The target was carbon monoxide dehydrogenase subunit G from Aeromicrobium: MKSIERHLAVNKPARLVWDYLSDFRSTNDWDPGTKQTTRESGDGGVGTVYKNVSEFAGNEVEITYTVTEVTPGSSITLAGESKSFTSTDTITVDGSETEARVTYVAEFDFHGLAKLAEPFAGLPLKKLGDDAAEQMQQELEKI

The starting binder was an antibody Fv: VH: EVQLVESGGGLVQPGGSLRLSCAASEFSIDEYLISWVRQAPGKGLEWVSVILGDIFINYADSVKGRFTISRDSSKNTLYLQMNSLRAEDTAVYYCARQYSTDGFDYWGQGTLVTVSS VL: DIQMTQPPSPLFASVGDRVTITCRASQSIENDLAWYQQKPGKAPKLLIYKASTLQSGVPSRFSGSGSETEFTLTISSLQPDDFATYYCQQLFSVPFTFGQGTKVEIK

The two are predicted to dock like this:
């Protein structure tokens, strides 16, 4: 099992940061690995489904994300499903009207045939996480 | 016994195209990583590309955008489509089998590709 | 990319010699290292994988050691069949780079 965890801080109201990040379509702006994220059903609450097309380690990956938990204003968890892995993605926002802290945790469970390639995912996941955190910082400073 | 047999090599002009095949027997190509490795005359080994099913594909930077690895499960065969060939692509091309981080345990005999005017 | 460096070729030796060939990685590859033997006109043959595991059918005079960035292939008593070129390869991350090879030649 592979995981990434990244932390950011921005001088923006936590409520605005939450509104932005809790819409998983914001990955179109801040995630350099995402080619496209669309909302297939739901309104952002538990059971909401997004379709994501991403590039990872030179390979295109389709991921279906389902919102599994929401603590409004605070955290959202999505379960990702792809051919090669499942994931649990948690975005946590805390702060005040003047600053926010964001924590992004993604845990990946590679299954079936993809387990043979899991050892080769470590460096690409680190790079993806670093690049996404940098770009998320930049996008949050614009809201 | 596990066997890999490359074919499709030959003489081609710069800028041309060629498709190599790697036919596998006694194992399924869908259950192992399989790589293309090349060796220019008198030179060392250079890894070119790897495939695992339809879930993992990678290329050396020197061939990205020009070479495409693919597979046909029904024929238990891999392919390397080589486009925009250059003189430096001249080499014997091997396919080789790999289990996760283990070494390349079975290799084909190689097929020679010569890119020359 | 992870570069794999082997000492300059050739390495001259006589039958019966203990031969060691080294391989250095430009960053840690844990133990994800393989050794191959290649003779002219033939495909490479896997000798050692995971740094120290002997491939089935390979004579026990071959052994591998090391981890992280420094690795060694040892032939305890060189035989006539062992005059060949030896390559190391890392399998830690793509691209799965090879060392440039070390040719063992008769002294």
């Amino acid at each position: 099992m592979k995981s990434i965890e990244r932390h950011l801080a921005v001088n923006k109201p936590a409520r605005l940061v939450w509104d932005y990040l809790s819409d998983f379509r914001s990955t179109n702006d801040w995630d350099p690995g995402t080619k496209q994220t669309t909302r297939e059903s739901g309104d952002g609450g538990v059971g909401t489904v997004y379709k994501n097309v991403s590039e990872f380690a030179g390979n295109e990956v389709e991921i279906t994300y389902t919102v599994t938990e929401v603590t409004p204003g605070s955290s959202i968890t999505l379960a990702g499903e792809s051919k090669s892995f499942t994931s649990t993605d948690t975005i946590t926002v805390d702060g005040s009207e003047t600053e926010a802290r964001v924590t992004y945790v993604a845990e990946f469970d590679f299954h079936g045939l993809a387990k043979l390639a899991e050892p080769f995912a470590g460096l690409p996941l680190k790079k993806l996480g670093d690049d996404a955190a940098e770009q998320m910082q930049q996008e949050l400073e614009k809201i | 016994e596990v066997q890999l047999v490359e074919s499709g090599g030959g003489l081609v002009q710069p800028g041309g195209s060629l498709r190599l095949s790697c036919a596998a027997s006694e194992f399924s190509i869908d259950e192992y990583l399989i790589s293309w490795v090349r060796q220019a005359p008198g030179k060392g080994l250079e890894w070119v590309s790897v495939i695992l099913g339809d879930i993992f594909i990678n290329y050396a930077d020197s061939v990205k955008g020009r070479f495409t690895i693919s597979r046909d499960s029904s024929k238990n065969t891999l392919y390397l489509q080589m486009n925009s060939l250059r003189a430096e692509d001249t080499a014997v091309y091997y396919c080789a089998r790999q289990y996760s981080t283990d070494g390349f345990d079975y290799w084909g005999q190689g097929t020679l590709v010569t890119v020359s005017s | 990319d992870i570069q794999m460096t082997q000492p300059p070729s050739p390495l001259f030796a006589s039958v019966g010699d203990r031969v060691t060939i080294t391989c250095r990685a430009s960053q840690s590859i844990e133990n994800d290292l393989a050794w191959y033997q290649q003779k002219p006109g033939k495909a490479p043959k896997l000798l050692i994988y995971k740094a120290s595991t002997l491939q089935s059918g390979v004579p026990s005079r071959f052994s591998g050691s090391g981890s992280e960035t420094e690795f060694t292939l040892t032939i305890s008593s060189l035989q006539p069949d062992d005059f060949a070129t030896y390559y190391c390869q890392q399998l830690f991350s793509v691209p799965f780079t090879f060392g440039q090879g070390t040719k063992v030649e008769i002294k």

The site centred on a largely hydrophobic helical stretch of the target. At the outset, the heavy loops gathered around target L113, L116, P119 and F120, while CDR-L3 met target F120 and L123. Binder residues are labelled heavy or light and numbered sequentially along each chain. All structures and binding outcomes were computed predictions, not laboratory measurements.

## Heavy I55S and S100G

Relative to the starting design, heavy I55S with S100G was predicted to favor complex formation. In CDR-H2, serine gave up the isoleucine's contacts with target L113 and A114. In CDR-H3, glycine lost a hydrogen bond to the target L116 backbone.

The pose shifted, bringing heavy V50, L52 and T101 against target F120, A117 and E118, respectively. This packing may have outweighed the losses, which included a salt bridge between heavy D54 and target K83. The mutant became the incumbent, the design on which further changes were made.

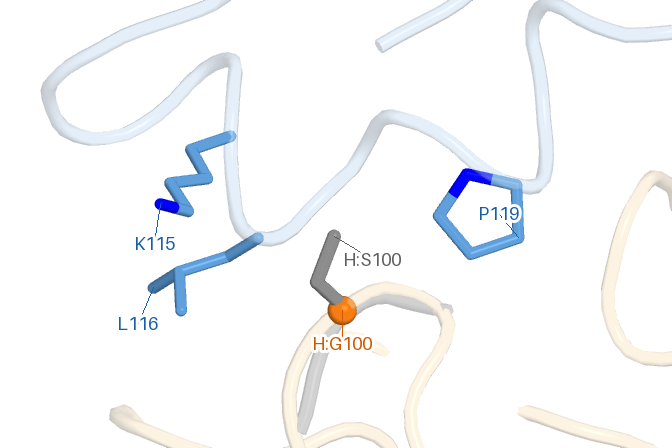
Heavy S100G, with the old binder laid onto the new pose, the old side chain gray, the new residue orange and target K115, L116 and P119 blue. Here and below, any dashes link polar atoms that lie close in one sampled model; the text goes by what most predictions agree on, which may be fewer bonds.

## Light S28D and V94M

The predicted effect of light S28D with V94M was much weaker binding. Light S28 had used its backbone to hydrogen-bond to target K126, while light V94 had bonded backbone to backbone with target P119 and rested against F120. The mutant could not be placed reliably. A longer methionine may have disturbed that close approach, though the aspartate could also have been responsible. Neither change was kept.

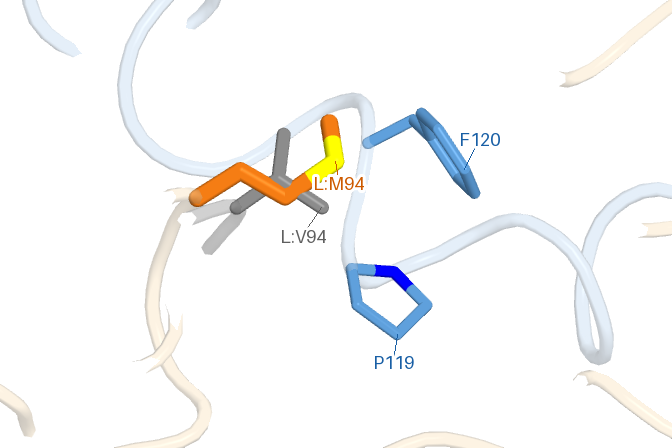
Light V94M laid onto the incumbent's pose, beside target P119 and F120.

## Heavy I57G and N58E

The heavy I57G and N58E mutant looked, in prediction, like a far worse binder than the incumbent and was dropped. Both CDR-H2 residues had only grazed target F120, so their contacts hardly explained why no dependable pose emerged. Glycine may have loosened the loop, or the added charge may have been poorly accommodated.

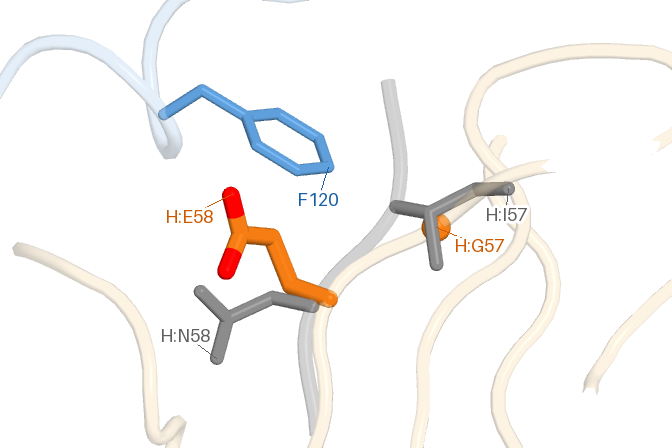
Heavy I57G and N58E laid onto the incumbent's pose, near target F120.

## Light E30L and F92Q

The light E30L and F92Q mutant was compared with the incumbent, and its predicted binding was judged far worse. Leucine met target M1 but lost the glutamate's contact with K2 and hydrogen bond to the S3 backbone. Glutamine made new hydrogen bonds to target M1 and K2, yet abandoned the ring's packing against G122 and K126. Other light contacts with target L123 and K126 vanished too, suggesting that bonds at the N-terminus could not replace a hold on the helix. The incumbent stayed.

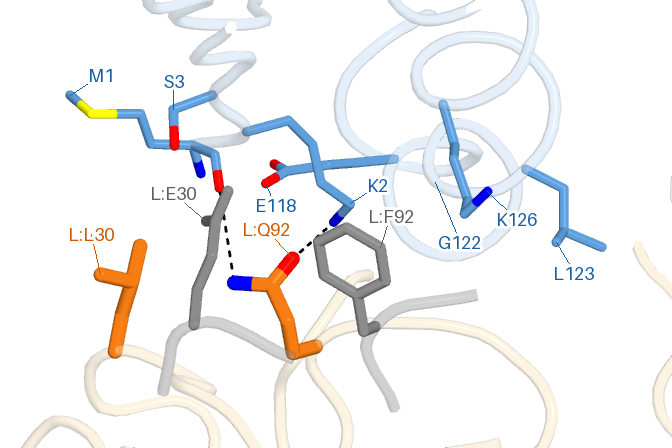
Light F92Q and E30L among target M1, K2, S3, G122, L123 and K126.

## Heavy L33T and light D32A

Built from the incumbent, the heavy L33T and light D32A mutant was modelled as much the weaker binder and was discarded. Heavy L33 had lain against target F120, and light D32 had formed a salt bridge with target K2. No trustworthy pose remained, plausibly because hydrophobic surface and a charge partner were removed together.

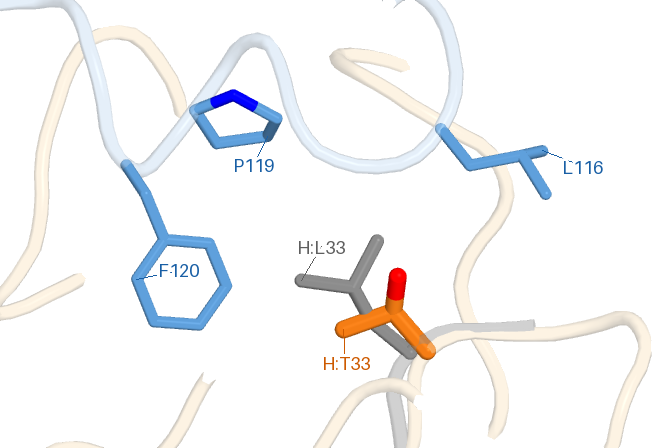
Heavy L33T laid onto the incumbent's pose, with target L116, P119 and F120.

## Light D32Y and S93I

Relative to the incumbent, light D32Y with S93I was predicted to disfavor complex formation strongly. Tyrosine removed the charge that paired with target K2. Light S93 had nestled against target G122 and L123, hydrogen-bonding to the latter's backbone, and isoleucine offered bulk with no hydroxyl. Either change could have mattered, but the mutant's placement was uncertain. Both were set aside.

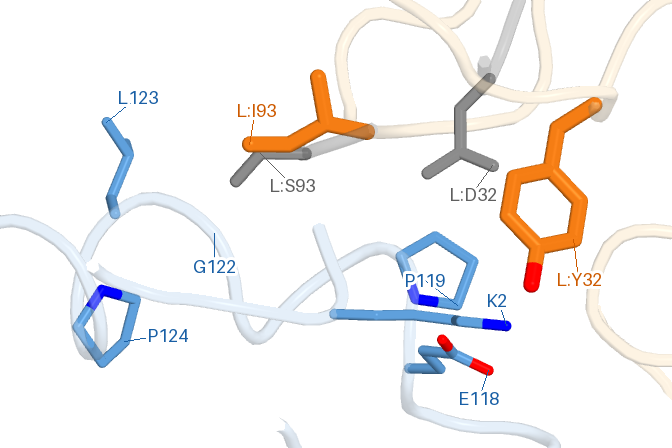
Light S93I and D32Y with target K2, E118, G122 and L123.

## Heavy G100I and light E30D

The expected effect of heavy G100I with light E30D was far weaker binding, and neither was retained. Heavy G100 had skimmed target K115, L116 and P119, where a branched side chain may not have fitted. Aspartate may have been too short to reach target K2 and S3 as light E30 had. There was no reliable pose to check either idea against.

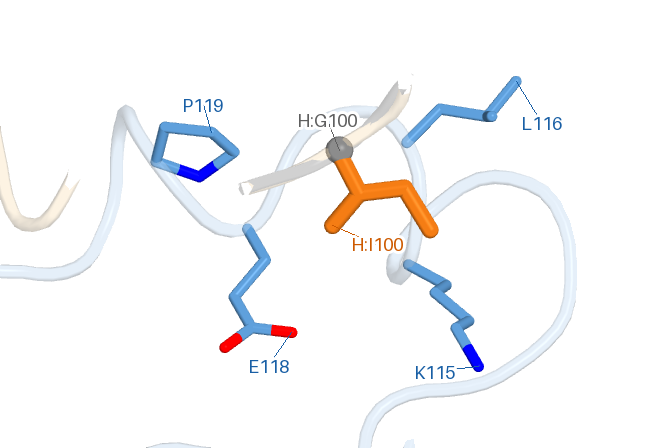
Heavy G100I laid onto the incumbent's pose, facing target K115, L116, E118 and P119.

## Light D32G and F92Y

The light D32G and F92Y mutant looked like a worse binder than the incumbent when modelled. Tyrosine preserved the phenylalanine's contacts with target K2, G122 and K126, whereas glycine made no lasting contact. The lost salt bridge to target K2 was thus the likelier cause, although the changes were not tested apart. The incumbent was kept.

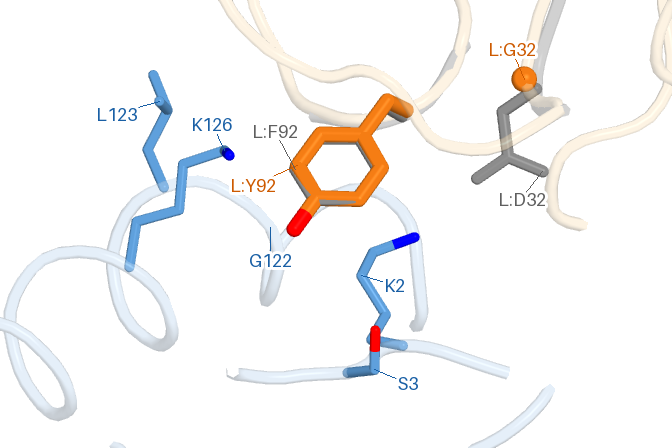
Light F92Y and D32G beside target K2, S3, G122, L123 and K126.

## Heavy E31T and L52I

Set against the incumbent, the heavy E31T and L52I mutant was judged far worse in predicted binding. Heavy position 31 still only brushed target L116, and isoleucine kept the leucine's contacts with target L116 and A117 while adding L113. Farther away, light Q27 and E30 lost their packing against target K126 and K2, respectively. The local contacts did not explain so large a decline, and the pair was dropped.

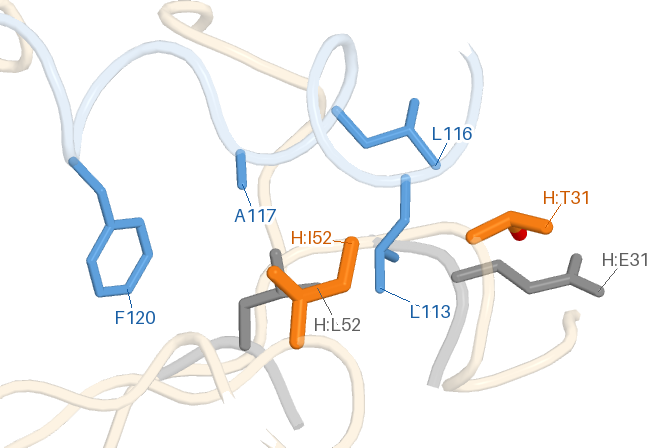
Heavy L52I and E31T near target L113, L116, A117 and F120.

## Heavy E31D and G100S

The heavy E31D and G100S mutant, built from the incumbent, was predicted to be the stronger binder. Aspartate, like glutamate, touched target L116 only lightly. The restored serine leaned on target K115 and hydrogen-bonded to its backbone, whereas in the starting pose it had bonded to L116. This new bond offered the clearest explanation, though a contribution from aspartate could not be excluded. The mutant became the incumbent.

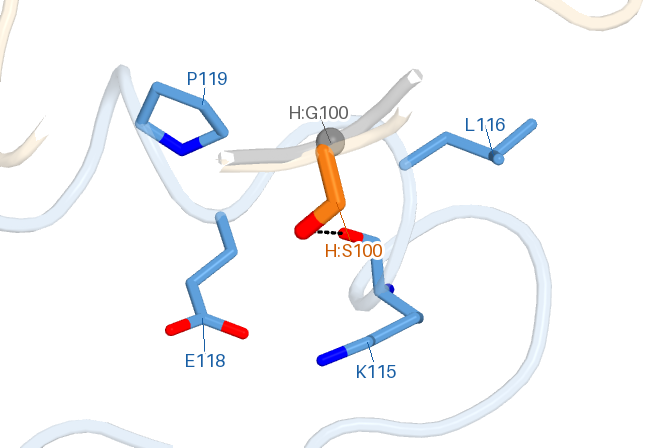
Heavy G100S against target K115, L116, E118 and P119.

## Heavy I57V and Q98E

Relative to the new incumbent, heavy I57V with Q98E was computed to disfavor complex formation sharply. The two positions kept their glancing contacts with target F120 and P119, respectively, but heavy L33 came away from F120. A new charge near the hydrophobic centre may have been costly, though the contacts left the cause unclear. Neither change went forward.

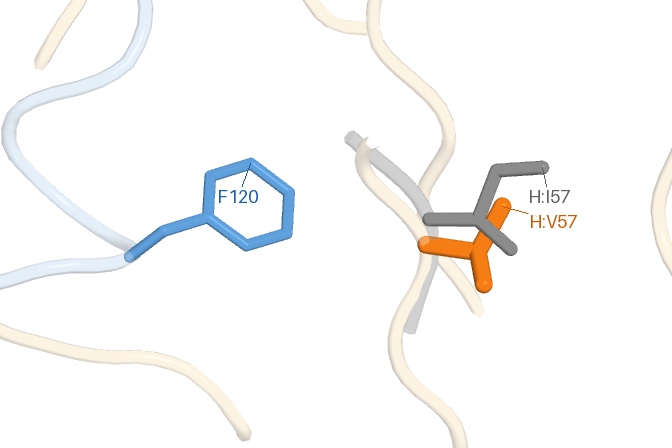
Heavy I57V beside target F120.

## Light F92D and F96V

The predicted effect of light F92D with F96V was that binding became much weaker. Light F92 had spanned target K2, G122 and K126, and light F96 had covered target P119. Aromatic faces suit proline rings and the hydrocarbon stems of lysines, so losing both rings probably stripped away important packing. The mutant found no convincing pose and was discarded.

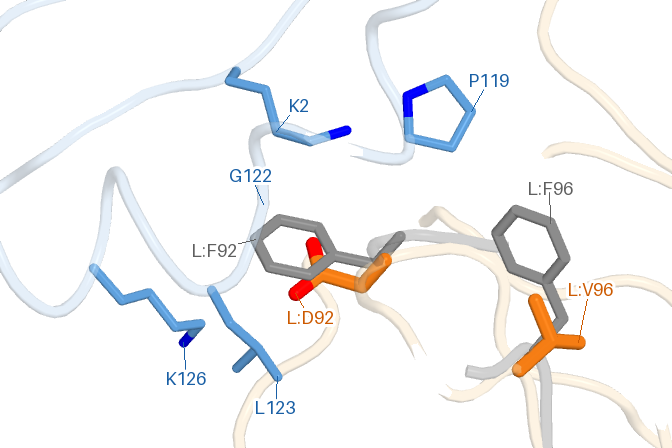
Light F92D and F96V laid onto the incumbent's pose, with target K2, P119, G122, L123 and K126.

## Heavy D30F and Y99I

The heavy D30F and Y99I mutant looked, by computation, like a far worse binder than the incumbent. Heavy position 30 made no persistent contact in either form. Isoleucine merely grazed target L116, against which the tyrosine had packed, and neighbouring heavy S100 lost its packing with target K115. This pointed toward the missing ring without proving its role. The incumbent stood.

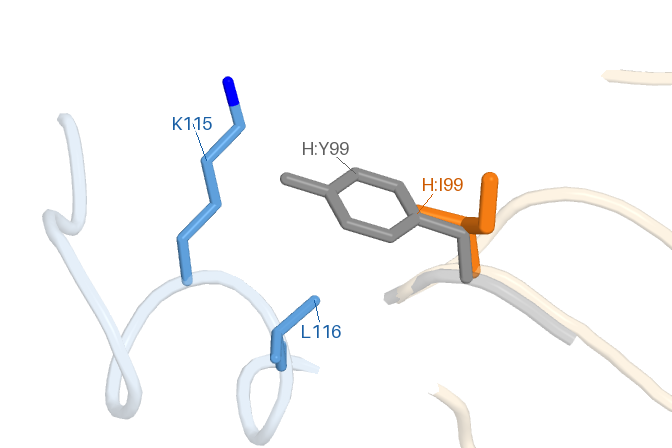
Heavy Y99I next to target K115 and L116.

## Light E30Y and S93F

The light E30Y and S93F mutant was weighed against the incumbent, and its predicted binding was judged far worse. Tyrosine stayed against target K2 but lost the hydrogen bonds to S3. Phenylalanine spread across target F120 through P124, giving up the serine's bond to the L123 backbone. Light I2 and S28 also lost their holds on target L123 and K126. Broader packing apparently failed to repay these losses, and the changes were dropped.

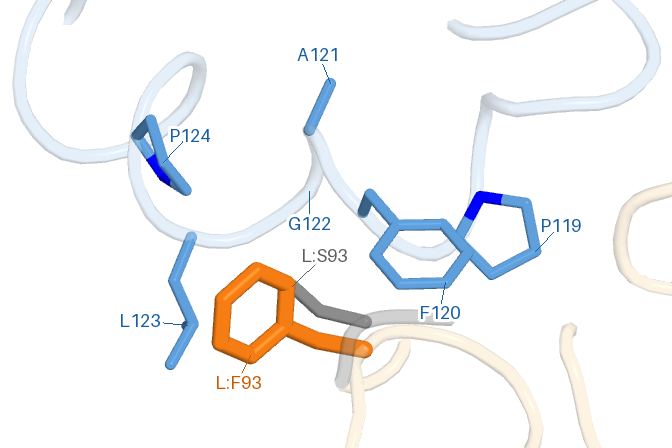
Light S93F along target P119, F120, A121, G122, L123 and P124.

## The resulting design

The best design overall was the last incumbent: VH: EVQLVESGGGLVQPGGSLRLSCAASEFSIDDYLISWVRQAPGKGLEWVSVILGDSFINYADSVKGRFTISRDSSKNTLYLQMNSLRAEDTAVYYCARQYSTDGFDYWGQGTLVTVSS VL: DIQMTQPPSPLFASVGDRVTITCRASQSIENDLAWYQQKPGKAPKLLIYKASTLQSGVPSRFSGSGSETEFTLTISSLQPDDFATYYCQQLFSVPFTFGQGTKVEIK

It was predicted to bind far better than the start. Because heavy position 100 had returned to serine, only heavy E31D and I55S distinguished the two. Neither made a substantial target contact, suggesting an indirect benefit, perhaps through the shifted pose.

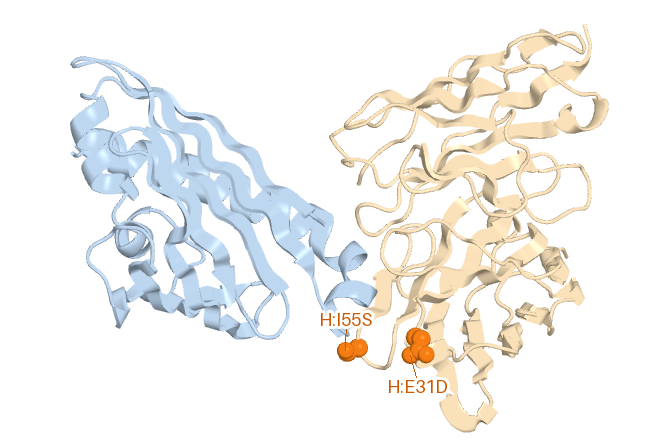
The final complex, with the target pale blue, the binder pale orange and the side chains of heavy E31D and I55S as orange spheres.

## What the predictions favored

The predictions favored a hydrophobic cradle for target L116, A117, P119 and F120. It combined aliphatic side chains at heavy L33, V50 and L52 and light V94 with aromatic rings at heavy F56 and Y99 and light F96. Another ring, at light 92, linked target K2 to G122 and K126.

Around this core, the preferred design had small hydroxyl-bearing residues at heavy S100 and light S93, bonded to the backbone of target K115 and L123. Acidic light E30 and D32 engaged the target's N-terminus at K2 and S3, while light I2, Q27 and S28 held target L123 and K126.

Since every change was tested in a pair, these individual preferences remained inferences. The predictions argued against removing interface rings, surrendering the salt bridge to target K2, putting bulky residues at heavy 100 or light 93, and assuming that a position with little target contact was free to vary.